# Nanobody variants against Paracoccus YjbR

This site on the YjbR protein of Paracoccus poses a mixed chemical problem. Its strands and loops place aromatic and aliphatic side chains close to lysines, arginines and acids, so a nanobody has to cover greasy surface while accommodating charges that are costly to take out of water. All structures and binding effects described here are computed, not measured.

Target sequence: MSDVSPAAGALDGARAAWDCLQSVALPAGWRRDLTENGFIQHDLRFYHGDDWMFSAVMNQGWVLWYSRRPAIRAGLVDPAAMLDAFPDARWKDKGEVKLRLSDESQAQAVWDWTMGR

Starting nanobody: QVQLVESGGGLVQPGGSLRLSCAASGRTSDDDITNWVRQPPGKGLEWVSGIMYNGDIITYADSVEGRFTIIRDNDKKMVYLQMTSLKTEDTAVYYCARTDYDTGKLEYEGQGTQVTVSS

Backbone model:
């Protein structure tokens, strides 16, 4: 299923979602890095120790929230539970899970679901 | 062996439009990202835009968002950069480069195509 370009105003919602994830409080042992000296800008990566657990990638009109295999192996994300909790979540290749976030509320919700409670 | 060949550069007036093409041969992974990078005269490389083969990532540098559109055609093994509202600051040699998203490793790059924006 191909996506079409989002309507006007979707860029503002996606920016707010990305800004939210840039500012959430991290638990001990976690770090958040913006990928800079690579080829992609606006890839906010979340690490626990050396494990790359999540990415928030700014696209045109949405933030891709990407739950990577280390997060699944650690039990932070059960893919089936995530698909049930977030109707827009989808399987990605290799058994990972992706979710398009359109606004700040969605970003906070997936963070709280994953990391808070 | 994978090869990337850019084309479509040229001389254009400010406010004009131009479409760059990146033709790929060889193997492709779903997580491969085709990037446009540019080197303005006397400056280092500047990342412009990237698109993942499977469509999960479509991203732009702040300086070009709203003016440039990256487009993939997987059947033809092509990636394009549609540039509009060109400014003199967009003058550069433009390269396409393939990177692996998971490792960040630069796998291949082309020889470049010149874009000159001037009156």
């Amino acid at each position: 299923m191909s996506d079409v370009s989002p309507a006007a105003g979707a860029l503002d919602g996606a920016r707010a979602a990305w800004d939210c994830l840039q500012s959430v409080a991290l638990p001990a042992g976690w770090r958040r890095d913006l990928t800079e000296n690579g080829f992609i800008q606006h890839d906010l990566r979340f690490y626990h120790g050396d494990d790359w657990m999540f990415s928030a990638v700014m696209n045109q009109g949405w933030v891709l929230w990407y739950s990577r295999r280390p997060a699944i192996r650690a039990g932070l994300v059960d893919p089936a539970a995530m698909l049930d909790a977030f109707p827009d979540a989808r399987w990605k290749d290799k058994g990972e899970v992706k979710l398009r976030l359109s606004d700040e509320s969605q970003a906070q919700a997936v963070w709280d679901w994953t990391m808070g409670r | 062996q994978v090869q990337l060949v850019e084309s479509g550069g040229g001389l254009v007036q400010p406010g004009g439009s131009l479409r760059l093409s990146c033709a790929a041969s060889g193997r492709t992974s779903d997580d491969d990202i085709t990037n446009w990078v540019r080197q303005p005269p006397g400056k280092g490389l500047e990342w412009v835009s990237g698109i993942m083969y499977n469509g999960d990532i479509i991203t732009y540098a702040d300086s070009v968002e709203g003016r440039f559109t990256i487009i993939r055609d997987n059947d033809k093994k092509m990636v394009y950069l549609q540039m509009t509202s060109l400014k003199t600051e967009d003058t550069a040699v433009y390269y396409c480069a393939r990177t692996d998203y998971d490792t960040g490793k630069l796998e291949y790059e082309g020889q470049g195509t010149q874009v000159t924006v001037s009156s």

Residues are numbered sequentially along each chain, not by an antibody scheme. Each trial mutates the running best, initially the starting nanobody, and is compared with it.

## The central strands and the lysine-rich edge

Trial 1 makes Ile57Thr, at a binder residue that rests against target Val57. The variant is a far poorer predicted binder. It cannot be placed reliably on the target, so there are no new contacts to read; a smaller, polar side chain probably suits this nonpolar spot badly.

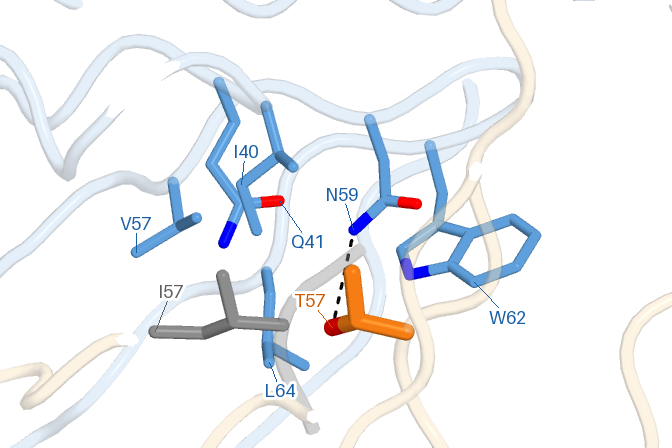
Ile57Thr near target Ile40, Val57 and Leu64, with the old side chain gray, the new one orange and target residues blue. Only one of the repeated predictions is pictured each time, with dashes for its possible hydrogen bonds; a bond that most other predictions lack is treated as absent in the text.

Trial 2 combines Asp31Asn + Lys105Val + Leu106Val. Binder Asp31 forms salt bridges with target Lys92 and Lys94, while the other two residues have no lasting partner. The modelled interaction gets stronger, and this becomes the running best. Asn31 hydrogen-bonds to target Lys92, Val106 meets target Phe39, and Val105 stays unengaged. The added nonpolar contact may help, but the mutations cannot be credited separately.

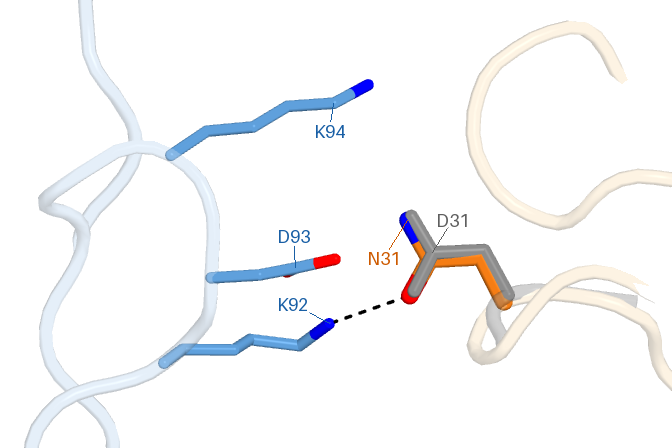
Asp31Asn beside target Lys92, Asp93 and Lys94.

Trial 3, Asn54Gln, lengthens an amide that only grazes target Lys92. It is expected to enhance affinity and is carried forward. Gln54 merely brushes target Lys98 and Arg100, which explains little. The benefit may be indirect, as binder Asp30 and Asp56 gain backbone hydrogen bonds to target Asp93 and Asn59, respectively, although other contacts are lost.

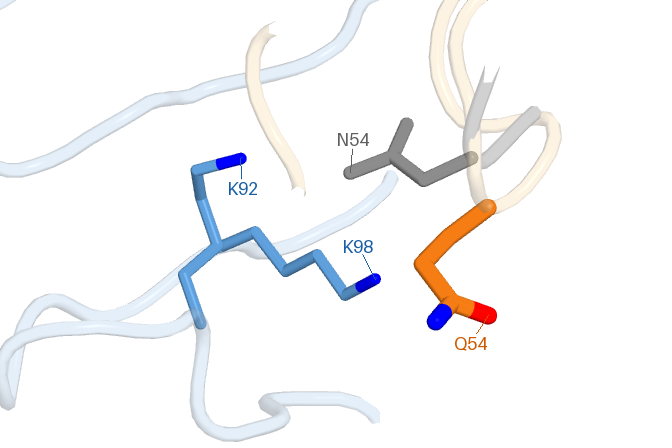
Asn54Gln with target Lys92 and Lys98.

## The pocket around target Trp52 and Tyr66

Trial 4 is Tyr101Met. The tyrosine lies against target Asn37, Ile40, Asp43, Trp52, Val57 and Tyr66, and hydrogen-bonds to Asp43 and Ser55. The variant is predicted to bind more weakly. Methionine keeps a backbone hydrogen bond to target Asn37, but its side chain touches only Tyr66 and Lys92. A flexible chain probably fills the pocket less well than a flat ring.

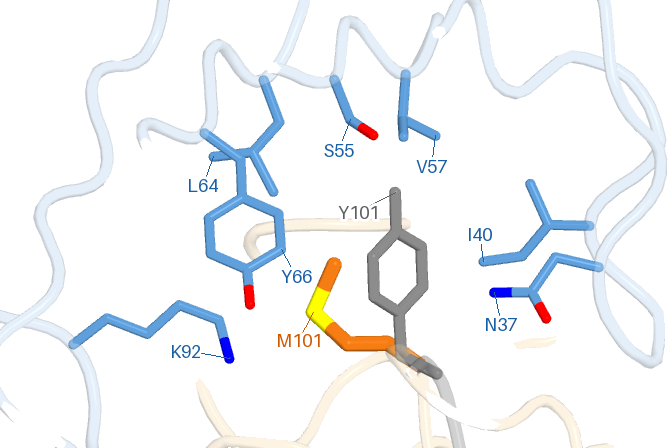
Tyr101Met among target Ile40, Tyr66 and Lys92.

Trial 5, Tyr101Val, replaces the same pocket-filling ring with a short, branched group. The modelled interaction gets weaker. Valine retains the backbone bond to target Asn37 but packs only against Ile40, suggesting that it is too short to reach the rest of the pocket.

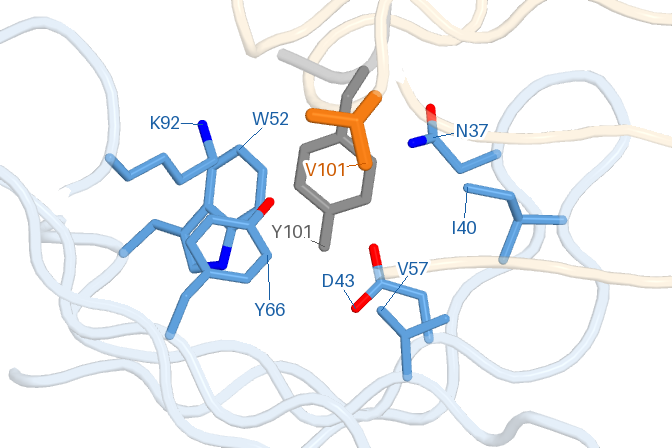
Tyr101Val with target Asn37, Ile40, Trp52 and Tyr66.

Trial 6, Tyr101Phe, removes the hydroxyl that bonds to target Asp43 and Ser55. The result is a better predicted binder and the new running best. Phenylalanine contacts target Ile40, Asp43, Trp52, Ser55, Val57 and Tyr66, while binder Asn31 gains hydrogen bonds to target Tyr66 and Lys98. The ring seems to matter most, and the hydroxyl's bonds may not repay the cost of burying it.

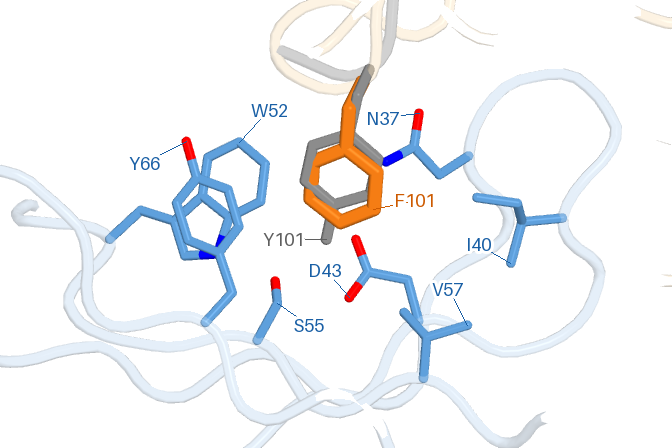
Tyr101Phe among target Asp43, Trp52, Ser55 and Tyr66.

## Nonpolar surfaces across the site

Trial 7 makes Asp56Glu + Ile57Trp + Gly104Asn. Binder Asp56 pairs with target Lys98 and forms backbone bonds to Asn59 and Trp62. Ile57 touches target Val57 and Leu64, and the Gly104 backbone bonds to target Asn37. The combination is expected to reduce affinity greatly.

Glu56 preserves the aspartate's contacts. Trp57 reaches target Ile40, Met58 and Asn59 but leaves Leu64, and Asn104 trades its backbone bond for a bond to target Gly38. Binder Asp102 also loses its salt bridge to target Lys94. Added bulk may shift the interface, though no single mutation can be blamed.

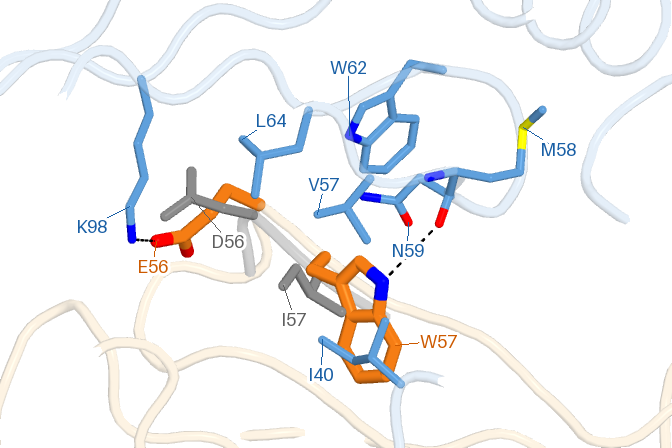
Asp56Glu + Ile57Trp near target Val57, Asn59, Leu64 and Lys98.

Trial 8, Val106Thr, swaps a methyl for a hydroxyl where the binder leans on target Phe39. This is a poorer predicted binder. Threonine still touches the ring, but binder Thr99 no longer does. With the shape nearly unchanged, polarity against an aromatic surface is the likely cost.

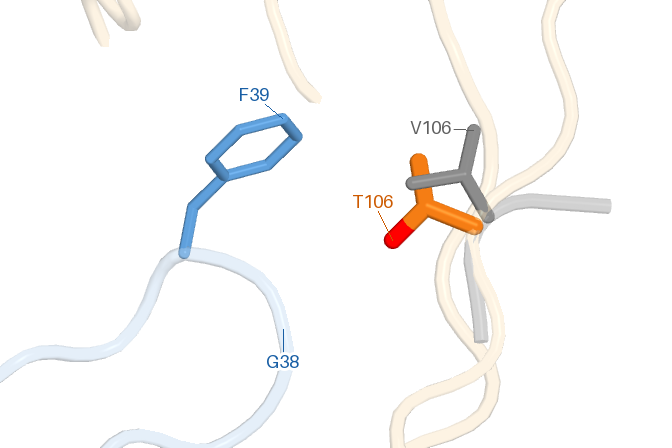
Val106Thr beside target Gly38 and Phe39.

Trial 9, Phe101Ser, puts a small polar residue in place of the ring seated among target Ile40, Trp52 and Tyr66. The modelled interaction gets much weaker, and no dependable bound arrangement emerges. Serine presumably leaves the pocket largely empty.

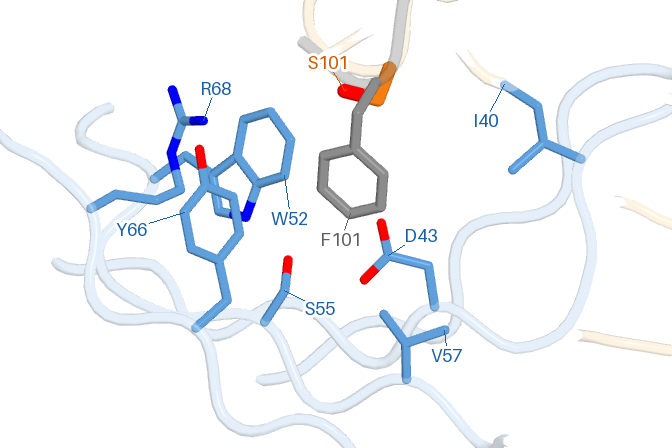
Phe101Ser with target Ile40, Trp52, Val57 and Tyr66.

Trial 10, Val106Tyr, enlarges the side chain that touches target Phe39. The variant is predicted to bind far more weakly. Tyrosine keeps that contact, but binder Asn31 loses its bond to target Lys98, and binder Asp102 its bridge to target Lys94. The larger ring may push the nanobody out of position.

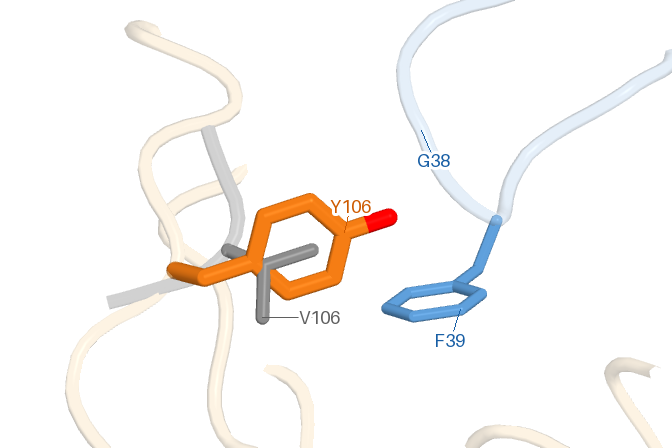
Val106Tyr next to target Gly38 and Phe39.

## The charged patch and the Asn59 loop of the target

Trial 11 makes Gln54Asp in the running best from trial 6, where the glutamine has no persistent target contact. The variant is predicted to bind more tightly and becomes the running best. Asp54 forms salt bridges with target Lys92 and Lys98, while binder Asp56 moves a bridge from target Lys98 to Arg100. An extra carboxylate plausibly balances this basic cluster better than either amide.

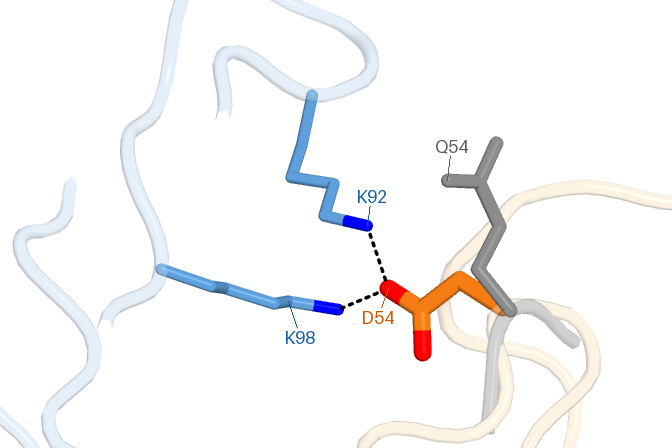
Gln54Asp with target Lys92 and Lys98.

Trial 12, Asp30Lys, reverses a charge. Binder Asp30 sits close to the like-charged target Asp93 and shares backbone hydrogen bonds with it. The mutation is expected to reduce affinity. Lysine makes a salt bridge with target Asp93, but the hydrogen bonds disappear. Those bonds may be worth more than the ion pair, and nearby target lysines could repel the new charge.

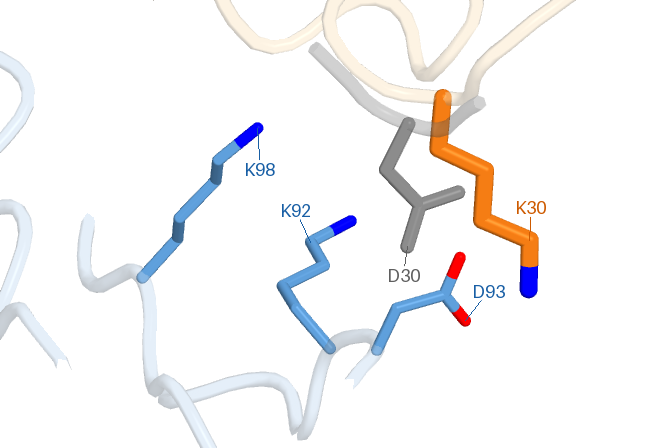
Asp30Lys near target Lys92, Asp93 and Lys98.

Trial 13 is Ile58Met, at a residue that lies on target Trp62 and bonds through its backbone to target Asn59. Predicted binding is essentially unchanged, and the running best keeps isoleucine. Methionine makes the same contacts, so a flexible chain of similar size appears acceptable.

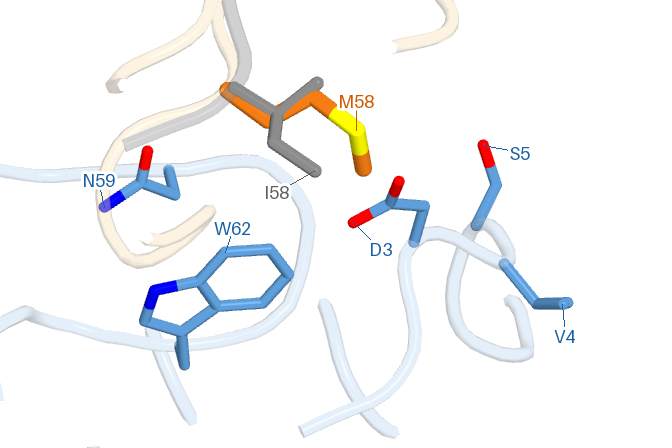
Ile58Met beside target Asn59 and Trp62.

Trial 14, Asp102Ser, removes the carboxylate that pairs with target Arg68 and Lys94. The variant is a much poorer predicted binder. Serine hydrogen-bonds to target Glu96 and, through its backbone, to Arg68, while binder Phe101 loses its backbone bond to target Asn37. Neutral hydrogen bonds apparently cannot replace the charge pairing.

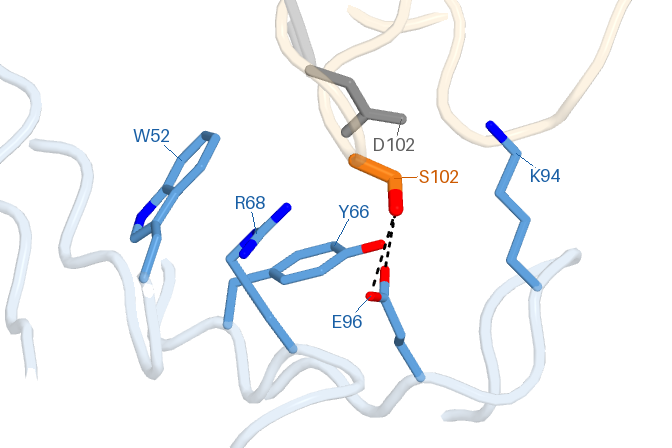
Asp102Ser among target Arg68, Lys94 and Glu96.

Trial 15, Ile57Ser, shortens the side chain covering target Val57 and Leu64. The modelled interaction gets weaker. Serine gives up both contacts and hydrogen-bonds to target Asn59, while binder Met52 now touches target Leu64. As with threonine here, lost nonpolar coverage is the likely cause.

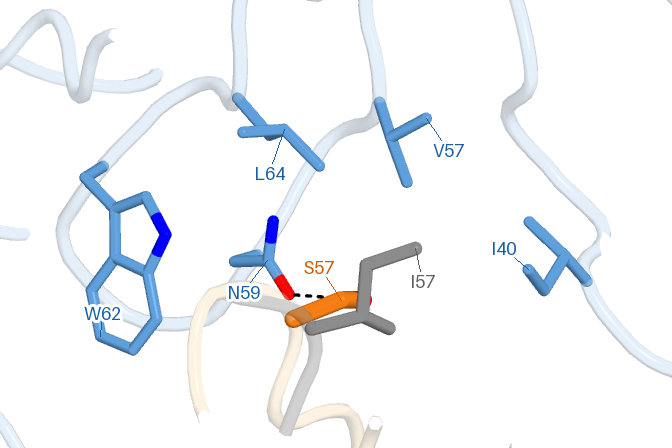
Ile57Ser with target Val57, Asn59 and Leu64.

Trial 16, Ile58Phe, introduces a ring where isoleucine meets target Trp62 and Asn59. It is predicted to bind more weakly. Both the packing and the backbone bond persist, so the contacts do not explain the result; a rigid ring may fit less comfortably than isoleucine or methionine.

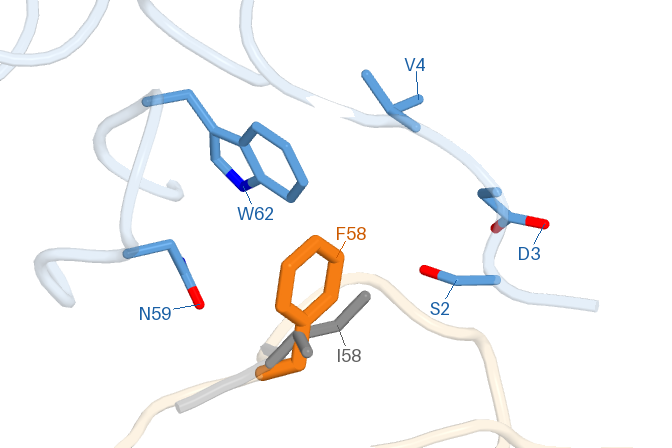
Ile58Phe near target Val4, Asn59 and Trp62.

## Around target Asp93 and Asn37

Trial 17 combines Asp30Tyr + Thr99Leu + Thr103Lys. Binder Asp30 hydrogen-bonds with target Asp93, Thr99 rests on target Phe39, and Thr103 skims target Asn37. Together the mutations are expected to reduce affinity.

Tyr30 spreads over target Lys92, Asp93 and Lys98 and adds a bond to Glu96. Leu99 leaves target Phe39 for Asn37, Gly38 and Ile40, and Lys103 finds no stable partner. Binder Asp102 loses its bridge to target Lys94, which may contribute, but the individual effects remain unresolved.

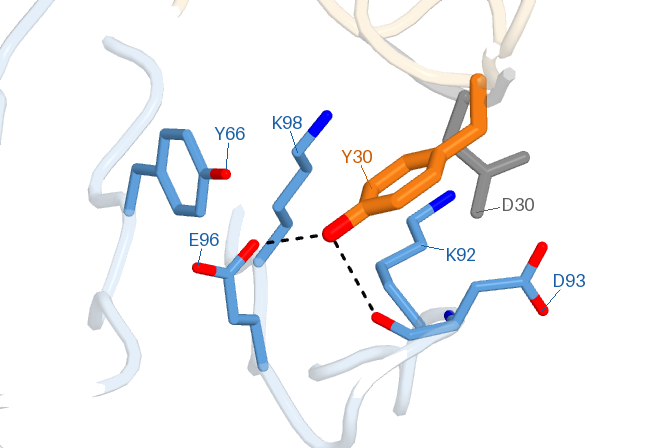
Asp30Tyr among target Lys92, Asp93, Glu96 and Lys98.

Trial 18, Gly104Gln, adds a side chain where the binder backbone bonds to target Asn37. This is a poorer predicted binder. Glutamine makes only glancing contact with target Asn37, Phe39 and Arg45, and binder positions 101 and 104 both lose their backbone bonds to that asparagine. Glycine probably permits a closer approach or a more suitable loop shape.

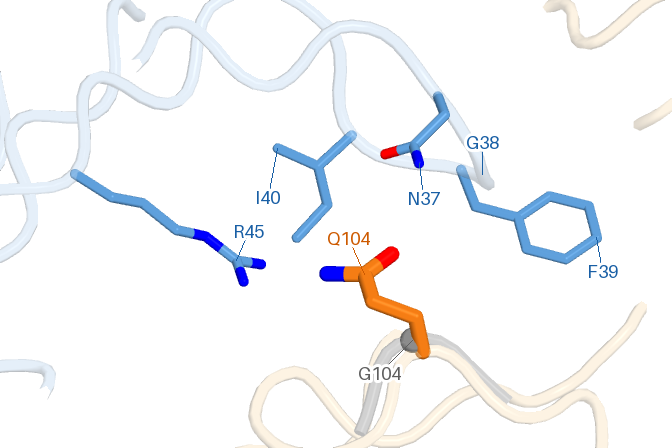
Gln104Gln with target Asn37, Phe39 and Arg45.

## The whole interface

The overall best is the design from trial 11, a far better predicted binder than the start. It carries Asp31Asn + Asn54Asp + Tyr101Phe + Lys105Val + Leu106Val.

Final sequence: QVQLVESGGGLVQPGGSLRLSCAASGRTSDNDITNWVRQPPGKGLEWVSGIMYDGDIITYADSVEGRFTIIRDNDKKMVYLQMTSLKTEDTAVYYCARTDFDTGVVEYEGQGTQVTVSS

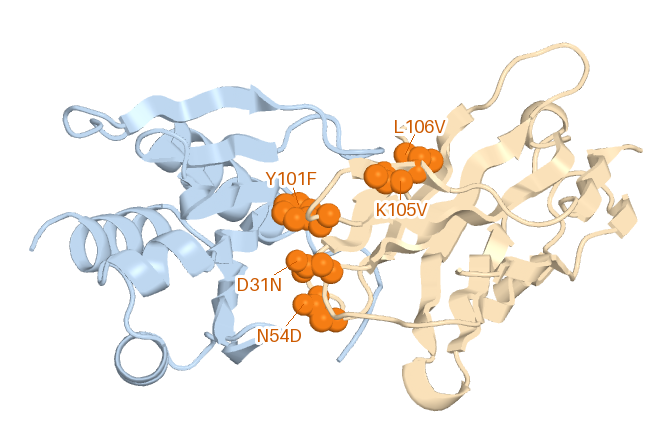
The final complex, with the target pale blue, the binder pale orange and side chains that differ from the start as orange spheres.

The predictions favor a closely fitted nonpolar core. Binder position 101 needs an aromatic ring, preferably phenylalanine, in the pocket around target Trp52 and Tyr66. Isoleucine at binder position 57 covers target Val57 and Leu64, isoleucine or methionine at 58 suits target Trp62, and a compact valine at 106 suits target Phe39.

Around that core, they favor acids facing the target's basic residues: binder Asp102 toward target Arg68 and Lys94, and binder Asp54 and Asp56 toward the cluster of target Lys92, Lys98 and Arg100. Binder Asp30 and Gly104 are worth keeping, apparently for their backbone hydrogen bonds.

The changes to avoid in the binder are small polar residues at 57 or 106, loss of the ring at 101 or the charge at 102, and extra bulk at 58, 104 or 106. A new salt bridge or hydrogen bond does not ensure better predicted binding when it displaces existing contacts.